The target is the archaeal small ribosomal subunit protein uS17.

Target sequence: MARDIGLNVPVPETDCSDVNCPFHGTLPVRGQVITGKVVSDKMTGSIVVQRDYLHFVRKYQRYEKRSSKIHAHNPPCLHARVGDMVSIAECRPISKTKTYVVVEVNRS

Starting nanobody, numbered sequentially along its chain: QVQLVESGGGLVQAGGSLRLSCAASGFDHEIEKEAWYRQAPGKEREWVAAIYPITGSTKYADSVKGRFTISRDNAKNTVYLQMNSLKPEDTAVYYCYVQSNNLYWGQGTQVTVSA

Co-folded model of the target and the binder:
């Protein structure tokens, strides 16, 4: 049974037993949610998400598309894969570089 | 104040077409994702299609691929769902969903496809 995580995201269709799952474990999440594309899923339970965003460049008085990479925890109930679009929410550090967790997946 | 206004739902015979619209207003932040979800009676809400305005990328659920097209008018912050070759299985309440600094849902518009 999935918890209410305090976000307006759809509830996952499957259950899991991951203690770091915001829905089925005890990991609290913050309200800020970021969208990105999964570019790596090589490590069990982890993904790398590429976030594209617009950056205002004062010299040219215009926005430029830029990107950054974010490490996120990948709960088994969501099972994000390379090529999927994901929404990730900020959480307490799960590891030194991993402070986000997947809360929604939109597969290709 | 953020507002999502959905329109375009209705009753249509199988094989027909509908175009849903969702006008978004009052956003202070970049819109990162716009999507349509649907919920049939007795079923969980399911994702249908998404557009990611920064890149222009679109994604579709397998059940609608080739029949539905998501698009947006950047000047109006309006997202559309063109639904062609409709089937009775497409009958549901369709919800507009926008991700920006927060997550926003529309109130839903009913689509009913008769055999």
């Amino acid at each position: 049974m999935a918890r209410d995580i305090g976000l307006n995201v759809p509830v996952p269709e499957t259950d899991c037993s991951d203690v770091n799952c915001p829905f089925h474990g005890t990991l609290p999440v913050r309200g800020q949610v970021i969208t990105g594309k999964v570019v790596s899923d090589k490590m069990t339970g982890s993904i790398v998400v590429q976030r594209d965003y617009l950056h205002f460049v004062r010299k040219y008085q215009r926005y430029e598309k830029r990107s950054s990479k974010i490490h996120a925890h990948n709960p088994p109930c969501l099972h994000a894969r390379v090529g999927d679009m994901v929404s990730i929410a900020e959480c307490r550090p799960i590891s030194k570089t991993k402070t986000y967790v997947v809360v929604e997946v939109n597969r290709s | 104040q953020v507002q999502l206004v959905e329109s375009g739902g209705g009753l249509v015979q199988a094989g027909g077409s509908l175009r849903l619209s969702c006008a978004a207003s009052g956003f202070d932040h970049e819109i990162e994702k716009e999507a349509w979800y649907r919920q049939a009676p007795g079923k969980e809400r399911e994702w249908v299609a998404a557009i990611y305005p920064i890149t222009g990328s679109t994604k579709y659920a397998d059940s609608v691929k080739g029949r539905f097209t998501i698009s947006r008018d950047n000047a109006k912050n309006t997202v559309y769902l063109q639904m062609n070759s409709l089937k009775p299985e497409d009958t549901a309440v369709y919800y507009c969903y926008v991700q920006s600094n927060n997550l926003y849902w529309g109130q839903g518009t009913q689509v009913t496809v008769s055999a």

All structures and binding changes described here are computed predictions, with none measured in an experiment.

The first variant, Y97K in CDR3, is predicted to weaken binding sharply. The original tyrosine hydrogen-bonds to the target's E104. Lysine might seem a natural partner for that glutamate, but the variant cannot be placed reliably on the target, suggesting that a positive charge is no substitute for the tyrosine's ring and hydroxyl.

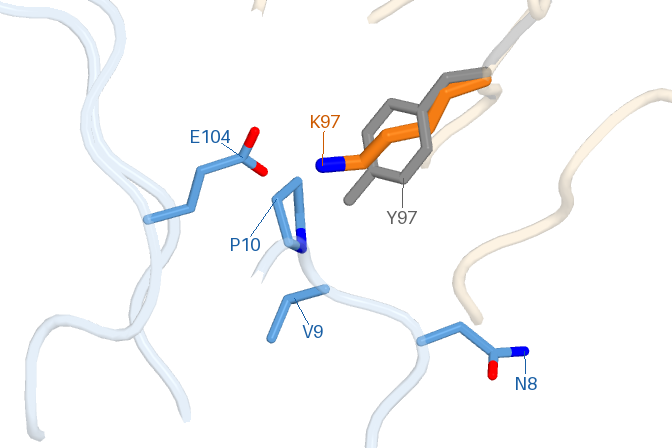
Y97K laid onto the earlier design's pose near target N8, V9, P10 and E104, with the old side chain gray, the new one orange and target residues blue. Here and below, any dashes link polar atoms that lie close in one sampled model; only those that persist from model to model count as bonds in the text.

L103Y, also in CDR3, brings a large predicted loss of binding. Leucine rests against the target's N8, V9 and V33, and its backbone hydrogen-bonds to N8. Tyrosine yields no trustworthy pose, so any explanation is tentative, but its polar tip may be hard to accommodate in this partly greasy patch.

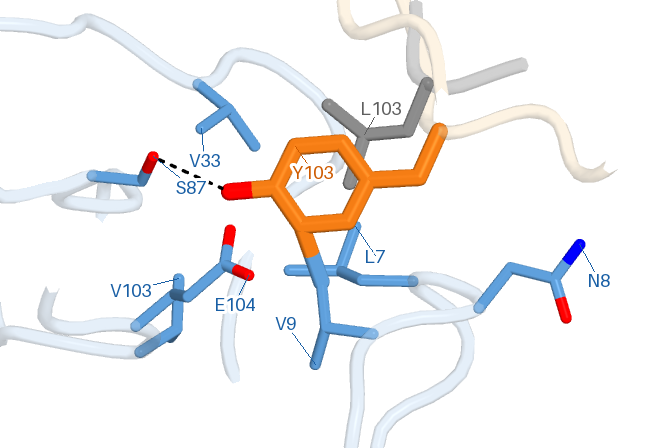
L103Y with target L7, N8, V9, V33, S87, V103 and E104.

The CDR3 change N101L leaves predicted binding about the same. Asparagine only grazes the target's G31, while leucine settles against its Q32. The new contact seems to be worth little, and the starting design stays in place.

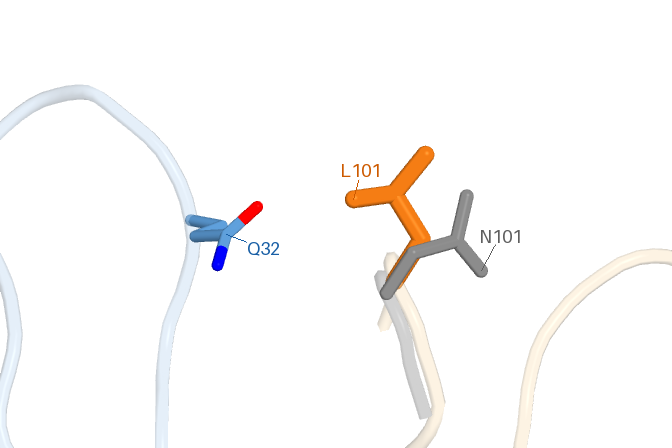
N101L beside target Q32.

In CDR2, K59V is predicted to strengthen binding. Lysine lies against the target's M85 and S108, whereas valine keeps only the S108 contact, so extra contact does not explain the gain. Removing a long, flexible, charged side chain with no salt bridge to satisfy may help. This becomes the best design so far.

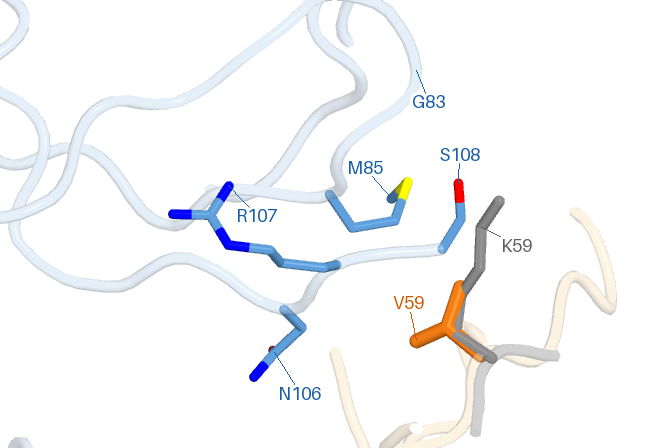
K59V with target G83, M85, N106, R107 and S108.

Tried again with V59 present, N101L makes no real difference to predicted binding. The asparagine has no consistent partner here, and leucine once more reaches the target's Q32 without benefit. It is not kept.

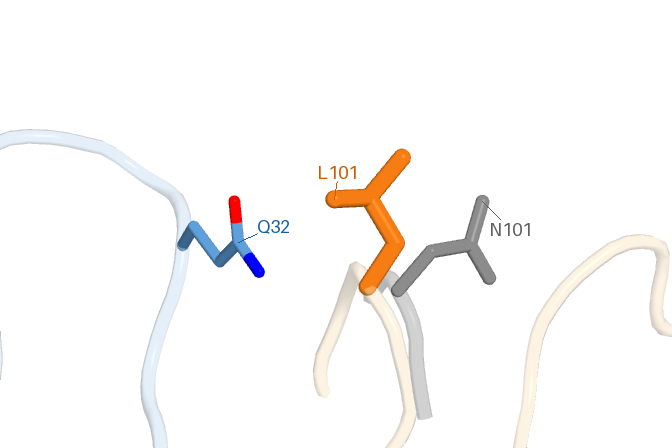
N101L in the V59 design, beside target Q32.

Reversing a CDR1 charge with E32K is predicted to weaken binding. Glutamate forms a salt bridge with the target's R51 and a hydrogen bond to its T35. Lysine makes neither and merely brushes target V33 and T35, while the binder's L103 also loses touch with V33. A positive charge probably sits poorly so near an arginine.

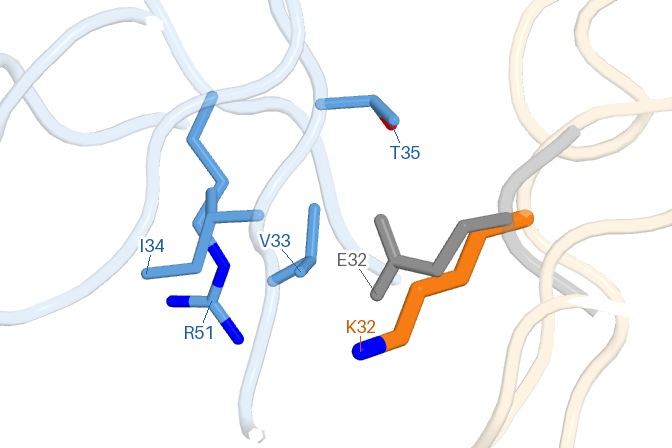
E32K with target V33, I34, T35 and R51.

With N101H in CDR3, predicted binding holds level. Histidine leans on the target's Q32, where asparagine has no lasting contact, and the binder's E32 loses its hydrogen bond to target T35. As with leucine, reaching Q32 brings no net reward, so N101 stays.

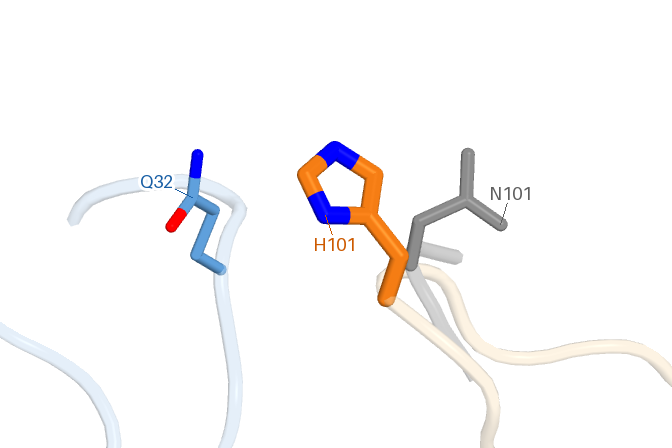
N101H beside target Q32.

The next CDR3 change, L103F, is predicted to strengthen binding. Phenylalanine preserves leucine's contacts with target N8, V9 and V33, adds L7 and S87, and makes a backbone hydrogen bond to N8. Elsewhere, the binder's K33 gains a hydrogen bond to target S87 and its N102 gains one to the backbone of target N8, though K33 loses contact with target T35 and I54 with target Y53.

The ring seems to fill the patch more fully than leucine. Since tyrosine differs only by a hydroxyl, that group at the ring's tip is the likely source of its trouble. F103 joins V59 in the best design so far.

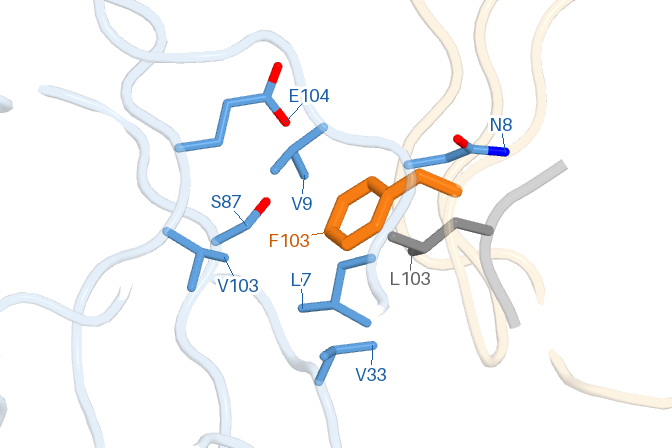
L103F with target L7, N8, V9, V33, S87, V103 and E104.

Next door in CDR3, N102L is predicted to weaken binding. Asparagine touches the target's L7 and hydrogen-bonds to the backbone of its N8, while leucine holds no stable contact. Losing that bond may contribute, as may leaving a greasy side chain with nothing to cover it.

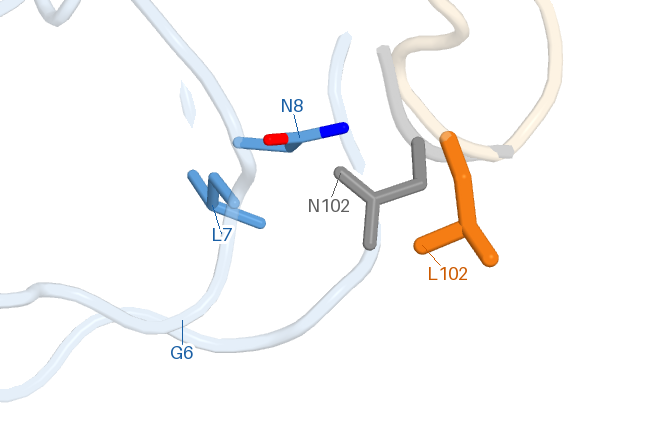
N102L with target G6, L7 and N8.

Predicted binding weakens greatly with E32D in CDR1. Glutamate hydrogen-bonds to the target's T35, including its backbone, and pairs with R51. Aspartate carries the same charge but is one carbon shorter, and it only skims T35. The binder's K33 and N102 also lose their hydrogen bonds to target S87 and N8, respectively. Reach appears to matter here as well as charge.

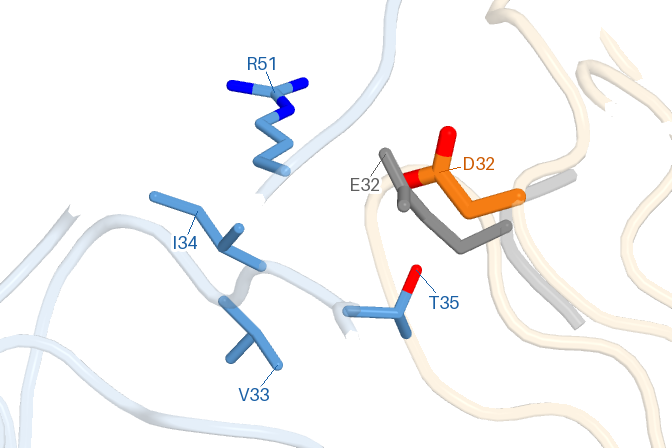
E32D with target V33, I34, T35 and R51.

T55Y, in CDR2, is predicted to strengthen binding. Threonine touches only the target's D52. Tyrosine spreads across target T35, G36, R51, D52 and M85 and hydrogen-bonds to the backbone at T35 and D52. The binder's E32 and I54 gain contacts too, although its W47 lets go of target R107 and its N102 loses the bond to target N8.

A broad ring with a polar tip plausibly suits this surface, which offers both room to lie against and backbone groups to bond with. The best design so far now carries Y55, V59 and F103.

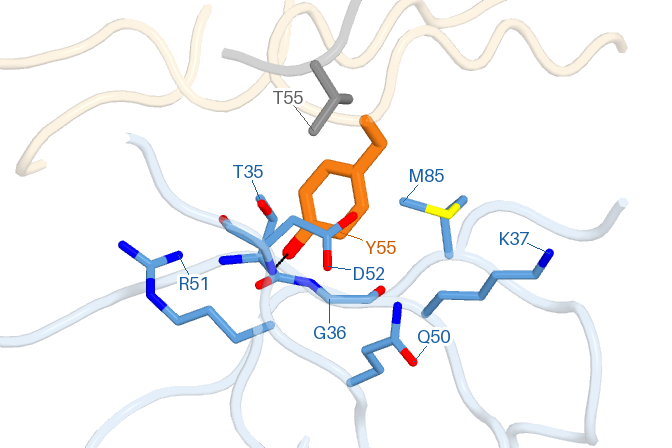
T55Y with target T35, G36, K37, Q50, R51, D52 and M85.

Shortening another CDR1 glutamate, through E34D, has little effect on predicted binding. Neither side chain engages the target consistently, which probably explains why length matters so much less than at binder position 32. E34 is retained.

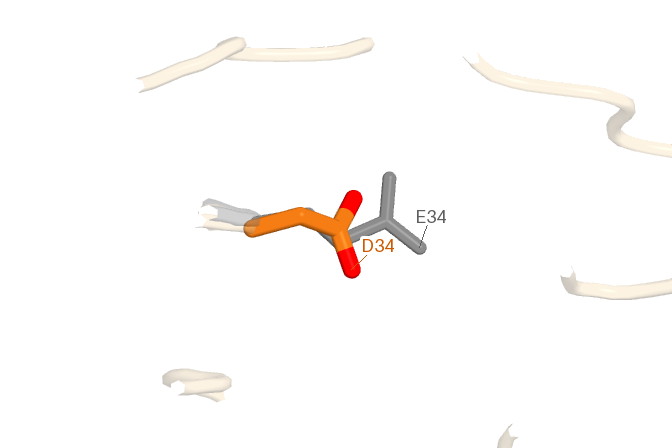
E34D, with no target residue close enough to be drawn.

The CDR3 variant Q99L is predicted to weaken binding. Glutamine hydrogen-bonds to the target's S87 and to the backbone of its I34. Leucine trades these for a nonpolar contact with target V33, and the binder's K33 loses its own bond to S87. This spot seems to need a side chain that can satisfy polar partners.

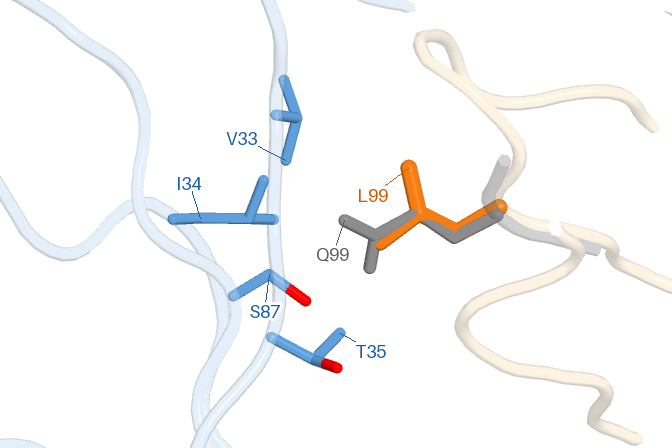
Q99L with target V33, I34, T35 and S87.

E32K, now made with Y55 and F103 present, is predicted to weaken binding severely. Again the CDR1 lysine gives up the hydrogen bonds to target T35 and the salt bridge with R51, leaving faint contact with V33 and T35. The binder's Y55 and Q99 find new hydrogen bonds, to target Q50 and T35 respectively, but these apparently cannot compensate.

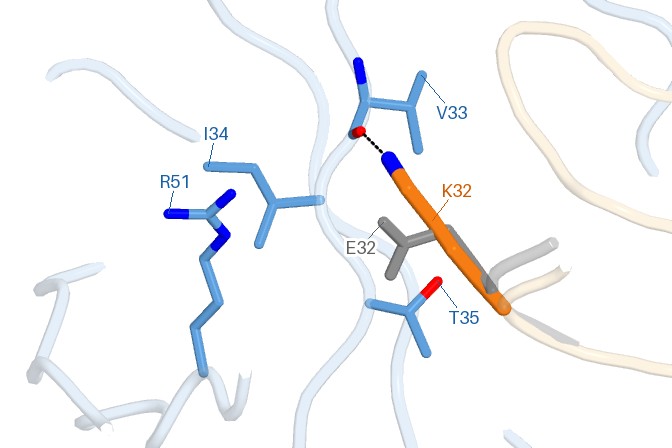
E32K in the Y55 design, with target V33, I34, T35 and R51.

Predicted binding is essentially unchanged by N102R in CDR3. By now the asparagine has lost its hydrogen bond and only grazes target L7 and V33, so arginine, which finds no regular partner, has little to give up. It may also tolerate exposure to water better than leucine does. N102 stays.

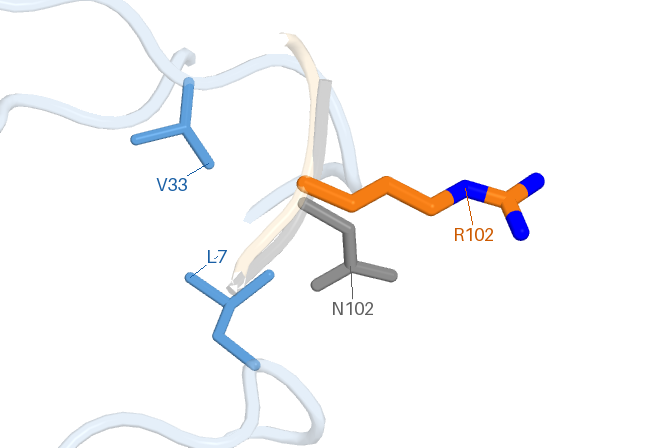
N102R with target L7 and V33.

K33H in CDR1 causes a steep drop in predicted binding. Lysine forms a salt bridge with the target's E104 and hydrogen-bonds to its S87 and N106. The histidine variant has no dependable pose. Shorter and mostly uncharged at neutral pH, histidine is probably unable to hold this polar cluster together.

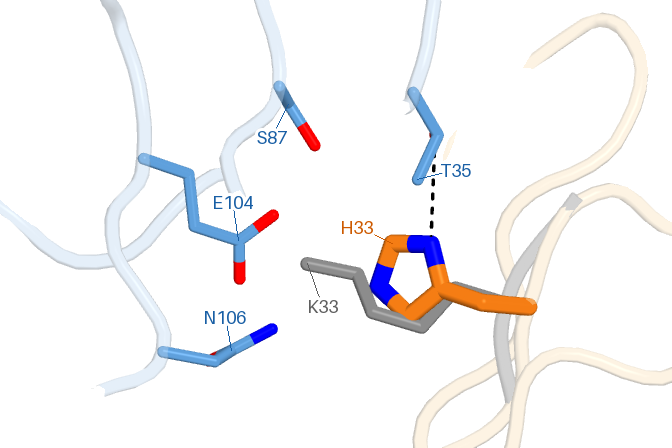
K33H with target T35, S87, E104 and N106.

Swapping the CDR3 ring for a small side chain, F103S, leaves predicted binding roughly where it was. Serine gives up phenylalanine's broad contact with target L7, N8, V9, V33 and S87, and just brushes Q32 and V33. The binder's E32 also loses its hold on target T35.

New contacts appear from binder E30, Y37 and E44 to target L54, E104 and V11, respectively. A shifted pose may be compensating, but the contacts do not fully explain the even result. F103 is kept.

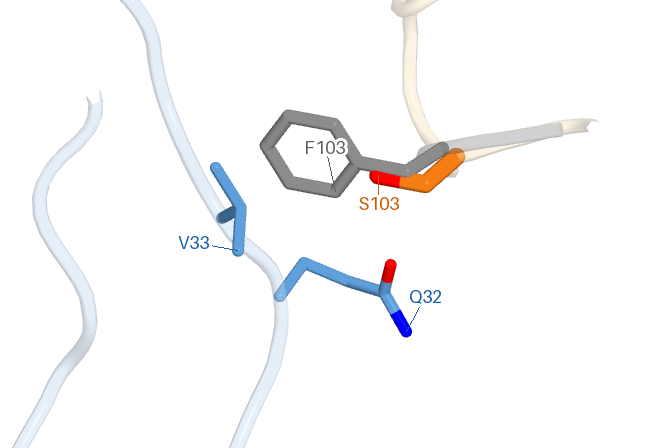
F103S near target Q32 and V33, with the old binder laid onto the new pose.

S100D, in CDR3, neither strengthens nor weakens predicted binding appreciably. Serine and aspartate both make only glancing contact with the target's V33, so the added charge seems to have little to act on. The change is not carried forward.

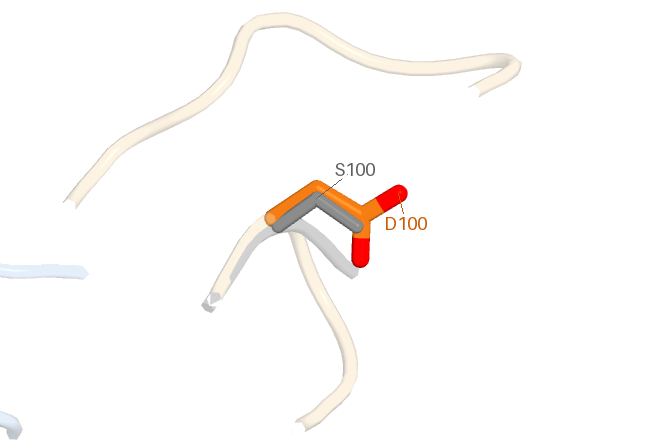
S100D, with no target residue near enough to be drawn.

The best design overall combines T55Y, K59V and L103F. It is predicted to bind far more strongly than the starting nanobody, though confidence in its modelled interface is only moderate.

Final sequence: QVQLVESGGGLVQAGGSLRLSCAASGFDHEIEKEAWYRQAPGKEREWVAAIYPIYGSTVYADSVKGRFTISRDNAKNTVYLQMNSLKPEDTAVYYCYVQSNNFYWGQGTQVTVSA

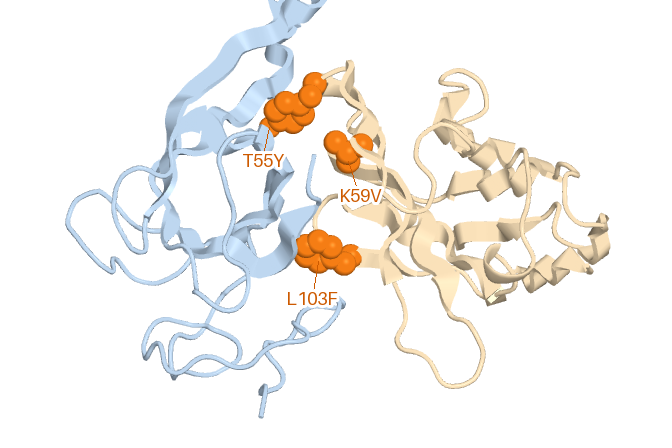
The final complex, with the target pale blue, the binder pale orange and the side chains that differ from the start as orange spheres.

Against this target, the predictions favor a precise set of polar side chains on the binder: glutamate at 32 for target T35 and R51, lysine at 33 for S87, E104 and N106, tyrosine at 97 for E104, and glutamine at 99 for I34 and S87. Around these, they favor tyrosine at binder position 55, covering the target surface near T35 and D52, and a compact valine over lysine at 59. At 103, phenylalanine beats leucine against target L7, V9 and V33, although serine does about as well in a different arrangement.

The binder's Y37, W47, Y52, I54 and W105 also contact the target but are untested, while the changes tried at 34, 100 and 101 offer no predicted gain. The things to avoid are shortening or reversing the charge at 32, histidine at 33, lysine at 97, leucine at 99 or 102, and tyrosine at 103.